Side-chain replacements in a minibinder against an OmpR/PhoB-type domain

The starting design was a 94-residue minibinder that laid two helices against an OmpR/PhoB-type domain-containing protein from Roseateles. Nothing was measured in the laboratory: all structures and binding effects were computed predictions.

Target sequence: MFIAVPPRHAAFLPTGQEAGSRADPPLRPSVPFSDACWRFGECMVRPACRDIVVSGQSRHLQPRPFDLLVHLIEHRDRVVSADELLDVVWGEQDVQPGALAMAIARIRAVLHGALPPSAEVIRTYHRVGYRFVAALD

Starting binder sequence: NSDDDDFDYYLDLLEKALHRLQEIVNIALKKMGAKKKQREIILDFVTDAFEKNFIKYYSKLENADSEKQRKLVKEFIEDYLGDTLEYAIKILKQ

A model of the two together, with the target as the first chain:
Amino acid sequence: MFIAVPPRHAAFLPTGQEAGSRADPPLRPSVPFSDACWRFGECMVRPACRDIVVSGQSRHLQPRPFDLLVHLIEHRDRVVSADELLDVVWGEQDVQPGALAMAIARIRAVLHGALPPSAEVIRTYHRVGYRFVAALD
Amino acid sequence: NSDDDDFDYYLDLLEKALHRLQEIVNIALKKMGAKKKQREIILDFVTDAFEKNFIKYYSKLENADSEKQRKLVKEFIEDYLGDTLEYAIKILKQ
């Protein structure tokens, strides 16, 4: 279920692809993940496009850290446990013990500058997990 | 070799180094008789200090050629280990 694998369970249900009130331009293609556009501070994330823009500049994020970010945003109403994140993003693979912390560090580095220095995008709950805590617009 | 392949290689090395350091620090603290709460505080800092220093170096690493990346990784490790040692000494002397 990783990468562009089968649709995630419905944390989001996109409106029908045709649900736009206008038919002139083609609607965004349906993808297995959310078709949302998430905005917070100076950042925009488009999961279907696997696109991140921070302060107007496109930023690259590796596939697994990207999937981790998407899962955290989709489940931002709770702390997501380390075990769940490992299972969802890395699956049944043997995972290096530092992989999750490194993926979080990559996300934080890429999103640097999205919010003021005093604000957090992702909060660490030591020995428990992580939570996306930025306010989506 | 492309700079992107080298970048990912160094990030993988840093990931393994973080894990190894966490393990070594935990073993050393147990042998020194550090209390569980002290061990948790220091080990939390090991991870937090890694992330702090990693953010400082990430854009430089991403935009550097392989030779510069190697130099930057060395500087990162030196800053990170310095921060971590200083903090561990502070906590253990309390």

The site centered on a target helix running through Met102, Ala105 and Ala109, with loops around it. From the binder's first helix, Leu11 and Glu15 met target Met102, as did Phe50 and Phe54 from its second, while binder Ile55 and Tyr58 covered target Ala109. Binder Asp44, Glu51 and Glu62 formed salt bridges with target Arg127, Arg108 and Arg59, respectively. Each round altered the best design so far, called the baseline, and was judged against it.

Round 1 made the replacement I24V in the first helix, where Ile24 had no lasting contact with the target. The I24V variant was predicted to keep about the same affinity, and the baseline stood. Val24 also stayed clear of the target, which probably explained why removing a methyl group mattered little.

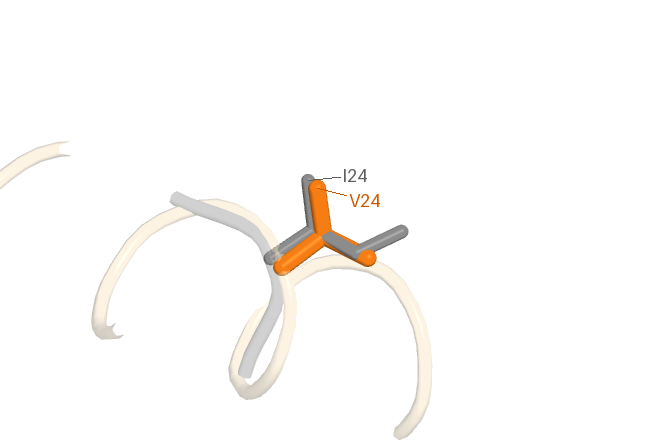
I24V is shown with the old side chain gray and the new one orange; target residues, blue in the close-ups, are too distant to appear here. In every panel, a dashed line is a polar contact in that particular model; the discussion ignores those that don't recur across predictions.

Round 2 tried E15N, replacing a glutamate that rested against target Gly98, Ala99 and Met102. Once E15N was in the sequence, predicted affinity was lower, and the replacement was dropped. Asn15 hydrogen-bonded to the backbone of target Pro97 and still touched Met102, but left Gly98 and Ala99. The shorter side chain apparently gave up more in surface coverage than the new bond repaid.

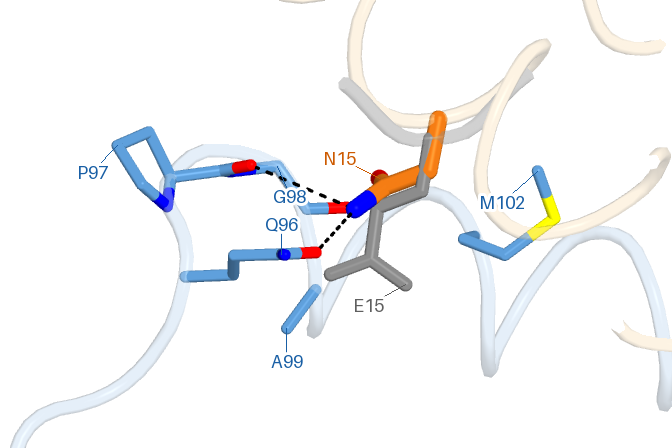
E15N is shown beside target Pro97, Gly98, Ala99 and Met102.

Round 3 introduced H19S where His19 lay against target Pro97. H19S was a predicted gain for binding and entered the baseline. Ser19 touched target Gln96 and hydrogen-bonded to the backbone of Gly98, which binder Leu18 now also contacted. Glycine leaves its backbone accessible, and a small polar side chain probably reached it more easily than a ring could.

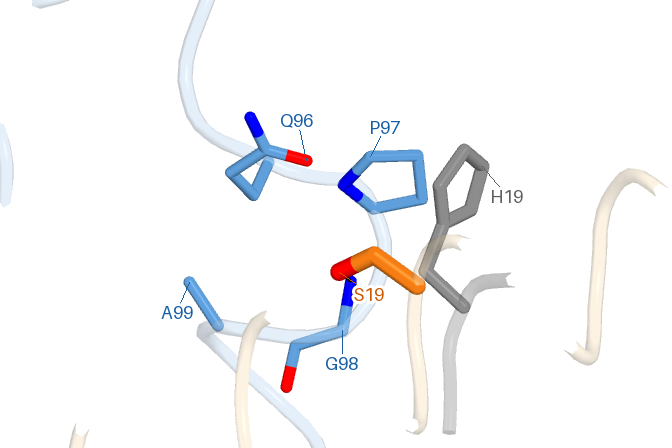
H19S is shown with target Gln96, Pro97, Gly98 and Ala99.

Round 4 combined E15V, E40W, F50L and E62Y. Glu15 had touched target Ala99 and Met102, Phe50 had touched Met102, and Glu40 and Glu62 had paired with target Arg127 and Arg59. The variant lost much of its predicted affinity and was discarded. It could not be placed reliably on the target. Removing the acidic partners of the arginines may have contributed, but no single replacement could be blamed.

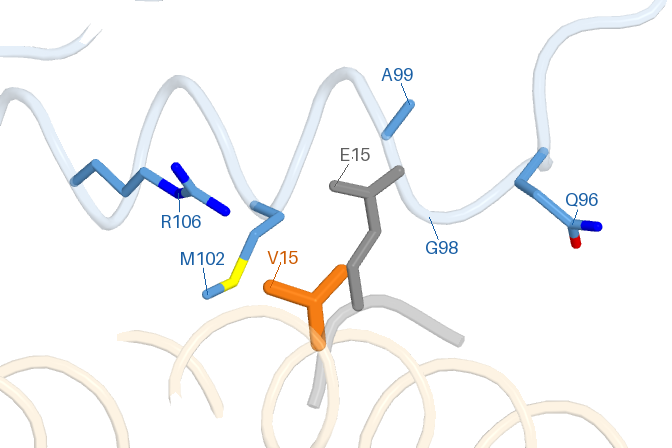
E15V, laid onto the earlier pose, is shown near target Gly98, Ala99 and Met102.

Round 5 tested F54Y, at a ring that contacted target Met102, Ala105, Arg106 and Ala109. With F54Y in the sequence, computed affinity was lower, so Phe54 stayed. Tyr54 missed Ala109, and binder Ile55, Tyr58 and Glu62 lost their respective contacts with target His112, Val110 and Arg59. The added hydroxyl may have been hard to accommodate, nudging this end of the helix away.

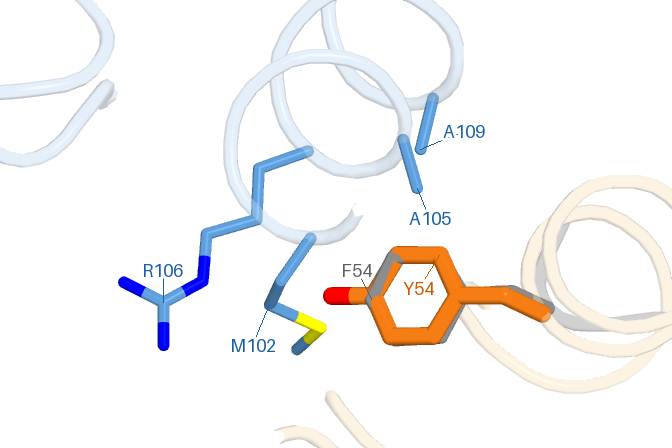
F54Y is shown against target Met102, Ala105, Arg106 and Ala109.

Round 6 made D44S, where Asp44 touched target His126 and formed a salt bridge with Arg127. D44S was a large predicted loss for binding and was rejected. Ser44 still touched His126, but the salt bridge disappeared, as did the hydrogen bond from binder Asp48 to His126. The carboxylate seemed to secure this target loop for its neighbor as well.

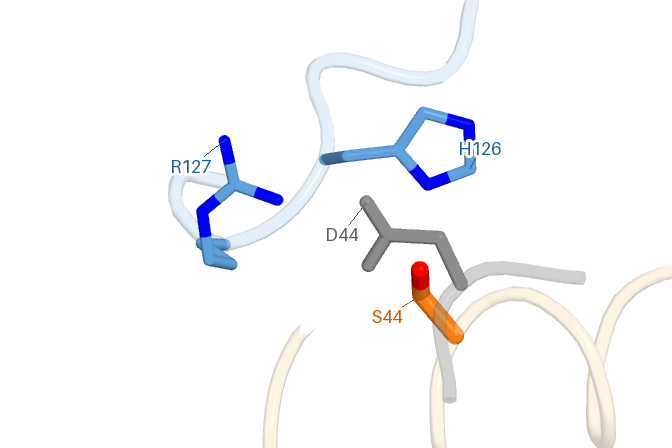
D44S is shown with target His126 and Arg127.

Round 7 brought together L18V, E40W, D48T and F54E. The old residues had contacted, in order, target Gly98, Arg127, His126 and the helix face from Met102 to Ala109. This variant was predicted to lose a great deal of affinity and was set aside. No dependable binding arrangement emerged. A charge at position 54, facing largely nonpolar surface, was one plausible cause among several.

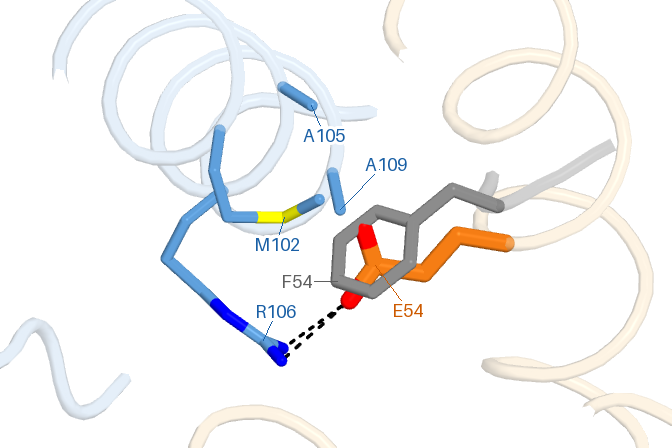
F54E is shown facing target Met102, Ala105, Arg106 and Ala109.

Round 8 paired D8E with F54V. Asp8 only grazed target Gln62 in the baseline, while Phe54 spanned target Met102, Ala105, Arg106 and Ala109. Once both were in the sequence, predicted affinity was higher, and both were carried forward. Glu8 lay against Gln62, hydrogen-bonded to it and formed a salt bridge with Arg106. Val54 touched just Met102 and Ala105. Elsewhere, binder Glu15 reached target Gly98, binder Glu51 hydrogen-bonded to target Tyr130, and binder Tyr58 met Arg106, although binder Ile55 left target His112. The longer acid probably supplied reach and the valine may have made room around Arg106, but their contributions could not be separated.

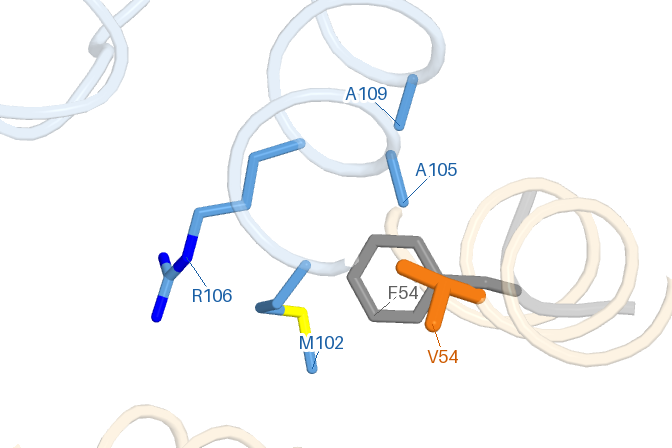
F54V is shown with target Met102, Ala105, Arg106 and Ala109.

Round 9 tried V54P, replacing the valine that sat on target Met102 and Ala105. V54P was a severe computed loss for binding, and valine remained. The model found no convincing placement for the binder. Proline lacks the amide hydrogen that a helix needs, so it probably distorted the second helix in the middle of the interface.

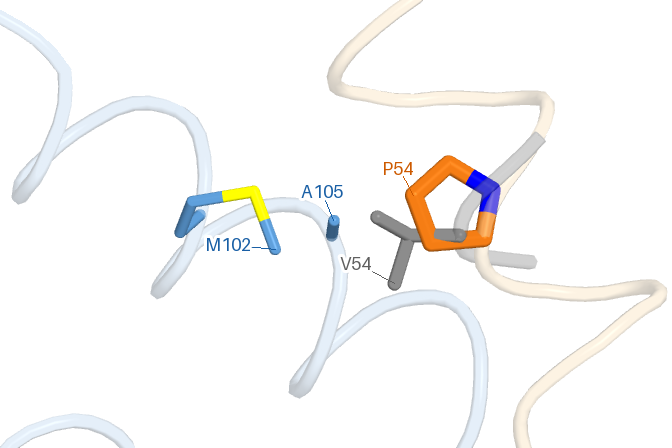
V54P is shown beside target Met102 and Ala105.

Round 10 introduced E40N, where Glu40 lay along target Arg127 in a salt bridge. The E40N variant roughly kept its predicted affinity, leaving the baseline unchanged. Asn40 retained the contact without the charge pairing, perhaps at little cost because binder Asp44 paired with the same arginine.

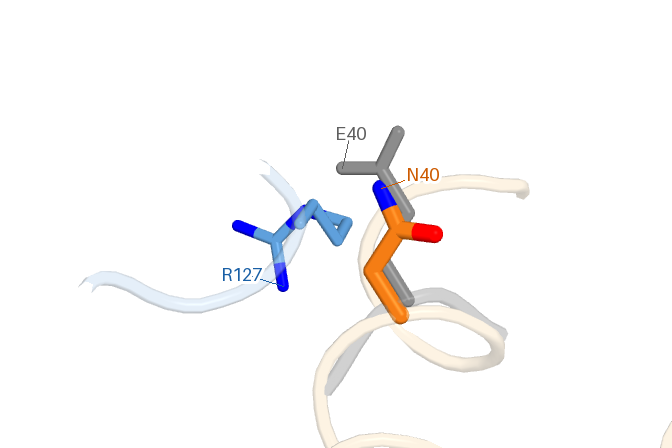
E40N is shown next to target Arg127.

Round 11 combined L11M and D44Y. Leu11 had touched target Met102 and Arg106, and Asp44 had engaged target His126 and Arg127. With these in the sequence, modelled affinity was lower, and neither was kept. Met11 preserved the leucine's contacts, and binder Tyr58 gained a hydrogen bond to Arg106. Tyr44 rested on target Thr124 and His126 without a salt bridge, and binder Asp48 lost hold of His126. The resemblance to D44S pointed toward position 44, without proving it responsible.

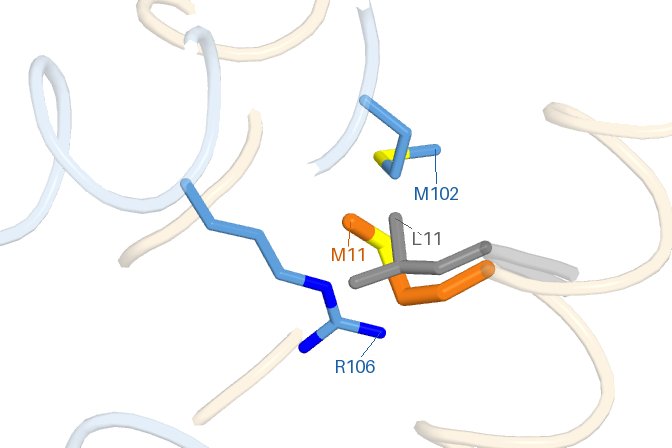
L11M is shown with target Met102 and Arg106.

Round 12 made S19H, D44N, D48S and Y58M. Ser19 had met target Pro97 and Gly98, the aspartates had held the target's His126 and Arg127 loop, and Tyr58 had covered target Arg106, Ala109 and Val110. The set was a large predicted loss for binding and was dropped. Its position on the target was too uncertain for contacts to be read. Rounds 3 and 6 suggested that restoring His19 and neutralizing Asp44 both contributed.

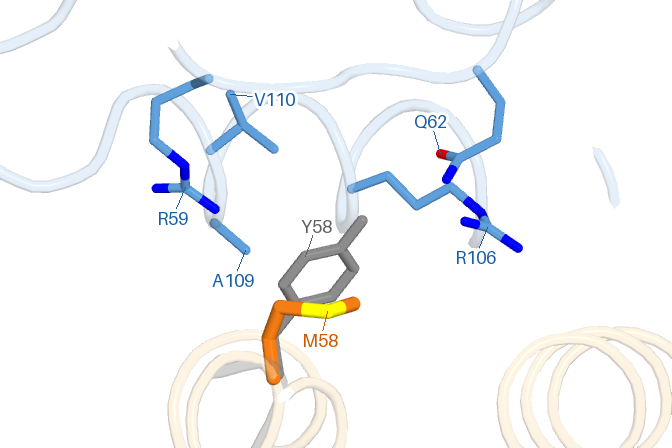
Y58M, laid onto the earlier pose, is shown near target Arg106, Ala109 and Val110.

Round 13 tested E15N, L18R, F50Y and E51N. Glu15, Leu18 and Phe50 had shared the target surface from Gly98 to Met102, while Glu51 had engaged target Ala105, Arg108 and Tyr130. The variant was predicted to lose affinity heavily and was rejected. No trustworthy complex was available to explain why, although E15N had already been unfavorable alone.

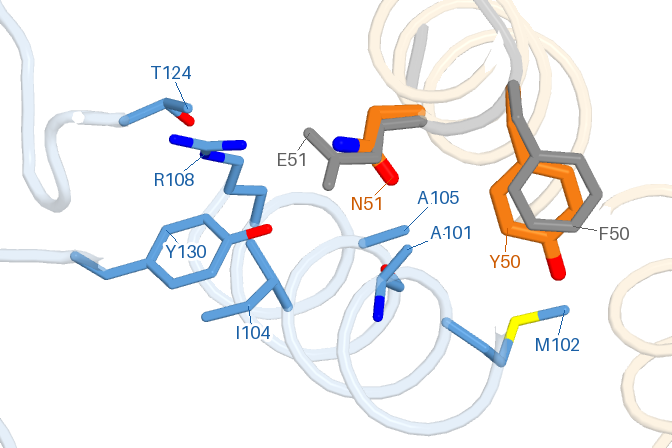
E51N and F50Y, laid onto the earlier pose, are shown near target Met102, Ala105, Arg108 and Tyr130.

Round 14 introduced D4E, E51Q, I55V and D65N. Asp4 and Asp65 had no persistent target contacts, Glu51 had the partners just described, and Ile55 touched target Arg108 and Ala109. Once these were in the sequence, predicted affinity was higher, and all four joined the baseline. Gln51 exchanged the Arg108 salt bridge for a hydrogen bond, kept target Ala105 and Tyr130, and also touched target Ala101, bonding to its backbone. Val55 kept the isoleucine's contacts, while Glu4 and Asn65 stayed off the target. An amide can donate a hydrogen bond to a backbone carbonyl, as a carboxylate cannot, which offered a plausible explanation, but E51Q was never tested alone.

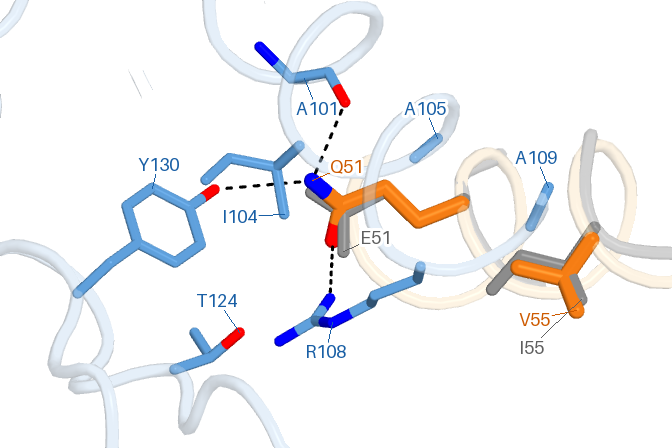
E51Q and I55V are shown with target Ala101, Ala105, Arg108, Ala109 and Tyr130.

Round 15 combined L14F, E40Q, D48E and F50Q. Leu14 had brushed target Met102, Phe50 had rested on it, and Glu40 and Asp48 had engaged target Arg127 and His126, respectively. The combination was a major computed loss for binding and was discarded. Its docking was unresolved, so the cost of putting polar glutamine beside Met102 remained a conjecture.

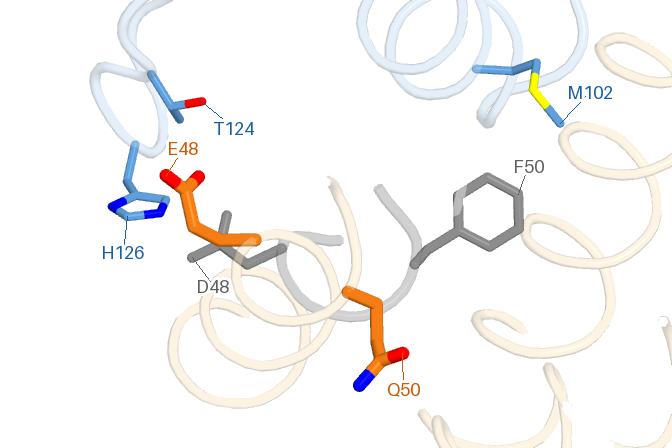
D48E and F50Q, laid onto the earlier pose, are shown near target Met102, Thr124 and His126.

Round 16 paired S19N with Q22R. Ser19 touched target Pro97 and bonded to the Gly98 backbone, while Gln22 only skimmed those residues. The variant kept about the same predicted affinity and was not adopted. Asn19 preserved the backbone bond and touched target Gln96, which binder Lys16 released; Arg22 found no stable partner. Either small polar residue apparently served at position 19.

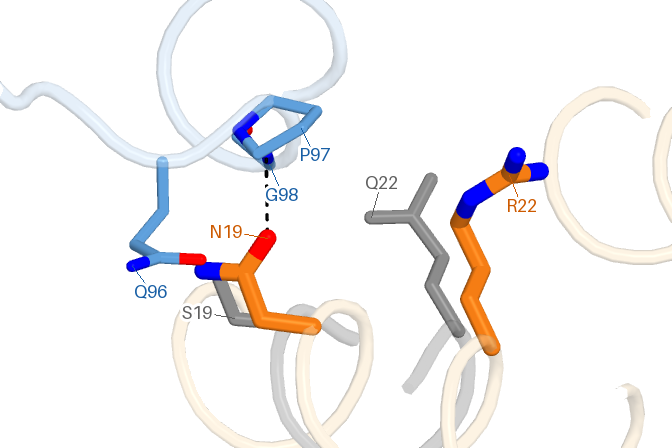
S19N and Q22R are shown beside target Gln96, Pro97 and Gly98.

Round 17 made L11T and L14F. Leu11 had contacted target Met102 and Arg106, whereas Leu14 scarcely reached Met102. With both in the sequence, predicted affinity was far lower, and the leucines stayed. The binder shifted, with Thr11, Phe14 and Tyr58 all touching Met102. Thr11 missed Arg106, binder Glu8 left target Gln62, and binder Val55 left target Arg108. Redistributing bulk around Met102 probably pulled the outer contacts out of alignment.

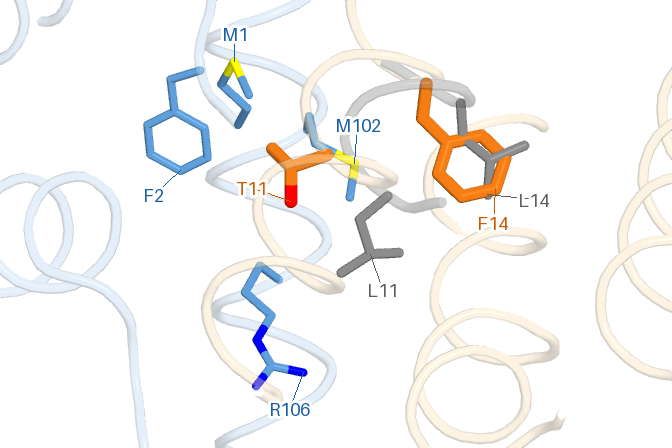
L11T and L14F are shown with target Met1, Phe2, Met102 and Arg106.

Round 18 tried L18Y, where Leu18 made only glancing contact with target Gly98 and Ala101. L18Y was predicted to be about binding-neutral, so the baseline stood. Tyr18 settled against both residues, and binder Glu15 exchanged its packing against target Ala99 for a backbone hydrogen bond. However, binder Glu8 and Leu11 lost their packing against target Gln62 and Arg106, respectively, which may have offset the additions.

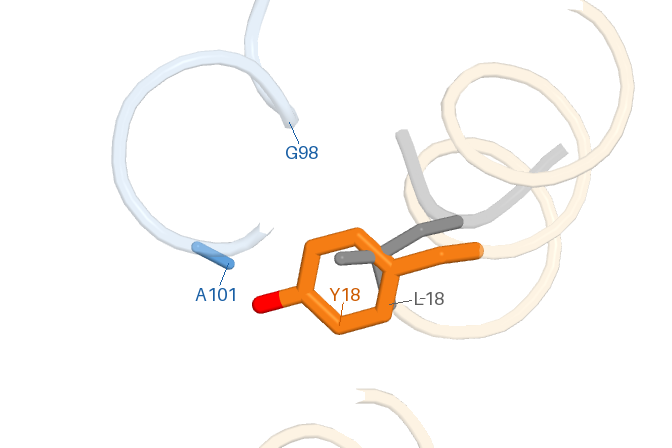
L18Y is shown against target Gly98 and Ala101.

The best design overall was the baseline from round 14, carrying D4E, D8E, H19S, E51Q, F54V, I55V and D65N. It was predicted to bind far better than the starting design, and its interface was modelled with confidence.

Final binder sequence: NSDEDDFEYYLDLLEKALSRLQEIVNIALKKMGAKKKQREIILDFVTDAFQKNVVKYYSKLENANSEKQRKLVKEFIEDYLGDTLEYAIKILKQ

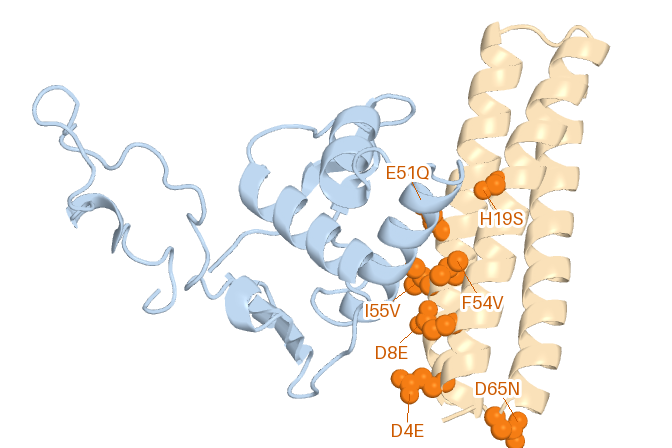
The final complex is shown with the target pale blue, the binder pale orange and the side chains that differ from the start as orange spheres.

The predictions favored a nonpolar center on the binder, with Leu11, Phe50 and Val54 around target Met102, and Val55 and Tyr58 over target Ala109. Around that center they favored a small polar residue at binder position 19 for the target's Gly98 backbone, and aspartate at 44 for target Arg127, alongside binder Asp48 for target His126. Binder Glu8, reaching target Gln62 and Arg106, and binder Gln51, linking target Ala101, Arg108 and Tyr130, also belonged to improved designs, although, like Val54 and Val55, they arrived with other replacements. Binder positions 18, 22, 24 and 40 tolerated some change.

The predictions argued against proline or tyrosine at binder position 54, shortening Glu15 to asparagine, and removing the charge at 44. Less certainly, because the evidence came from combined replacements, they also disfavored polar residues at binder positions 11, 50 and 54, where the binder closed around the target's Met102.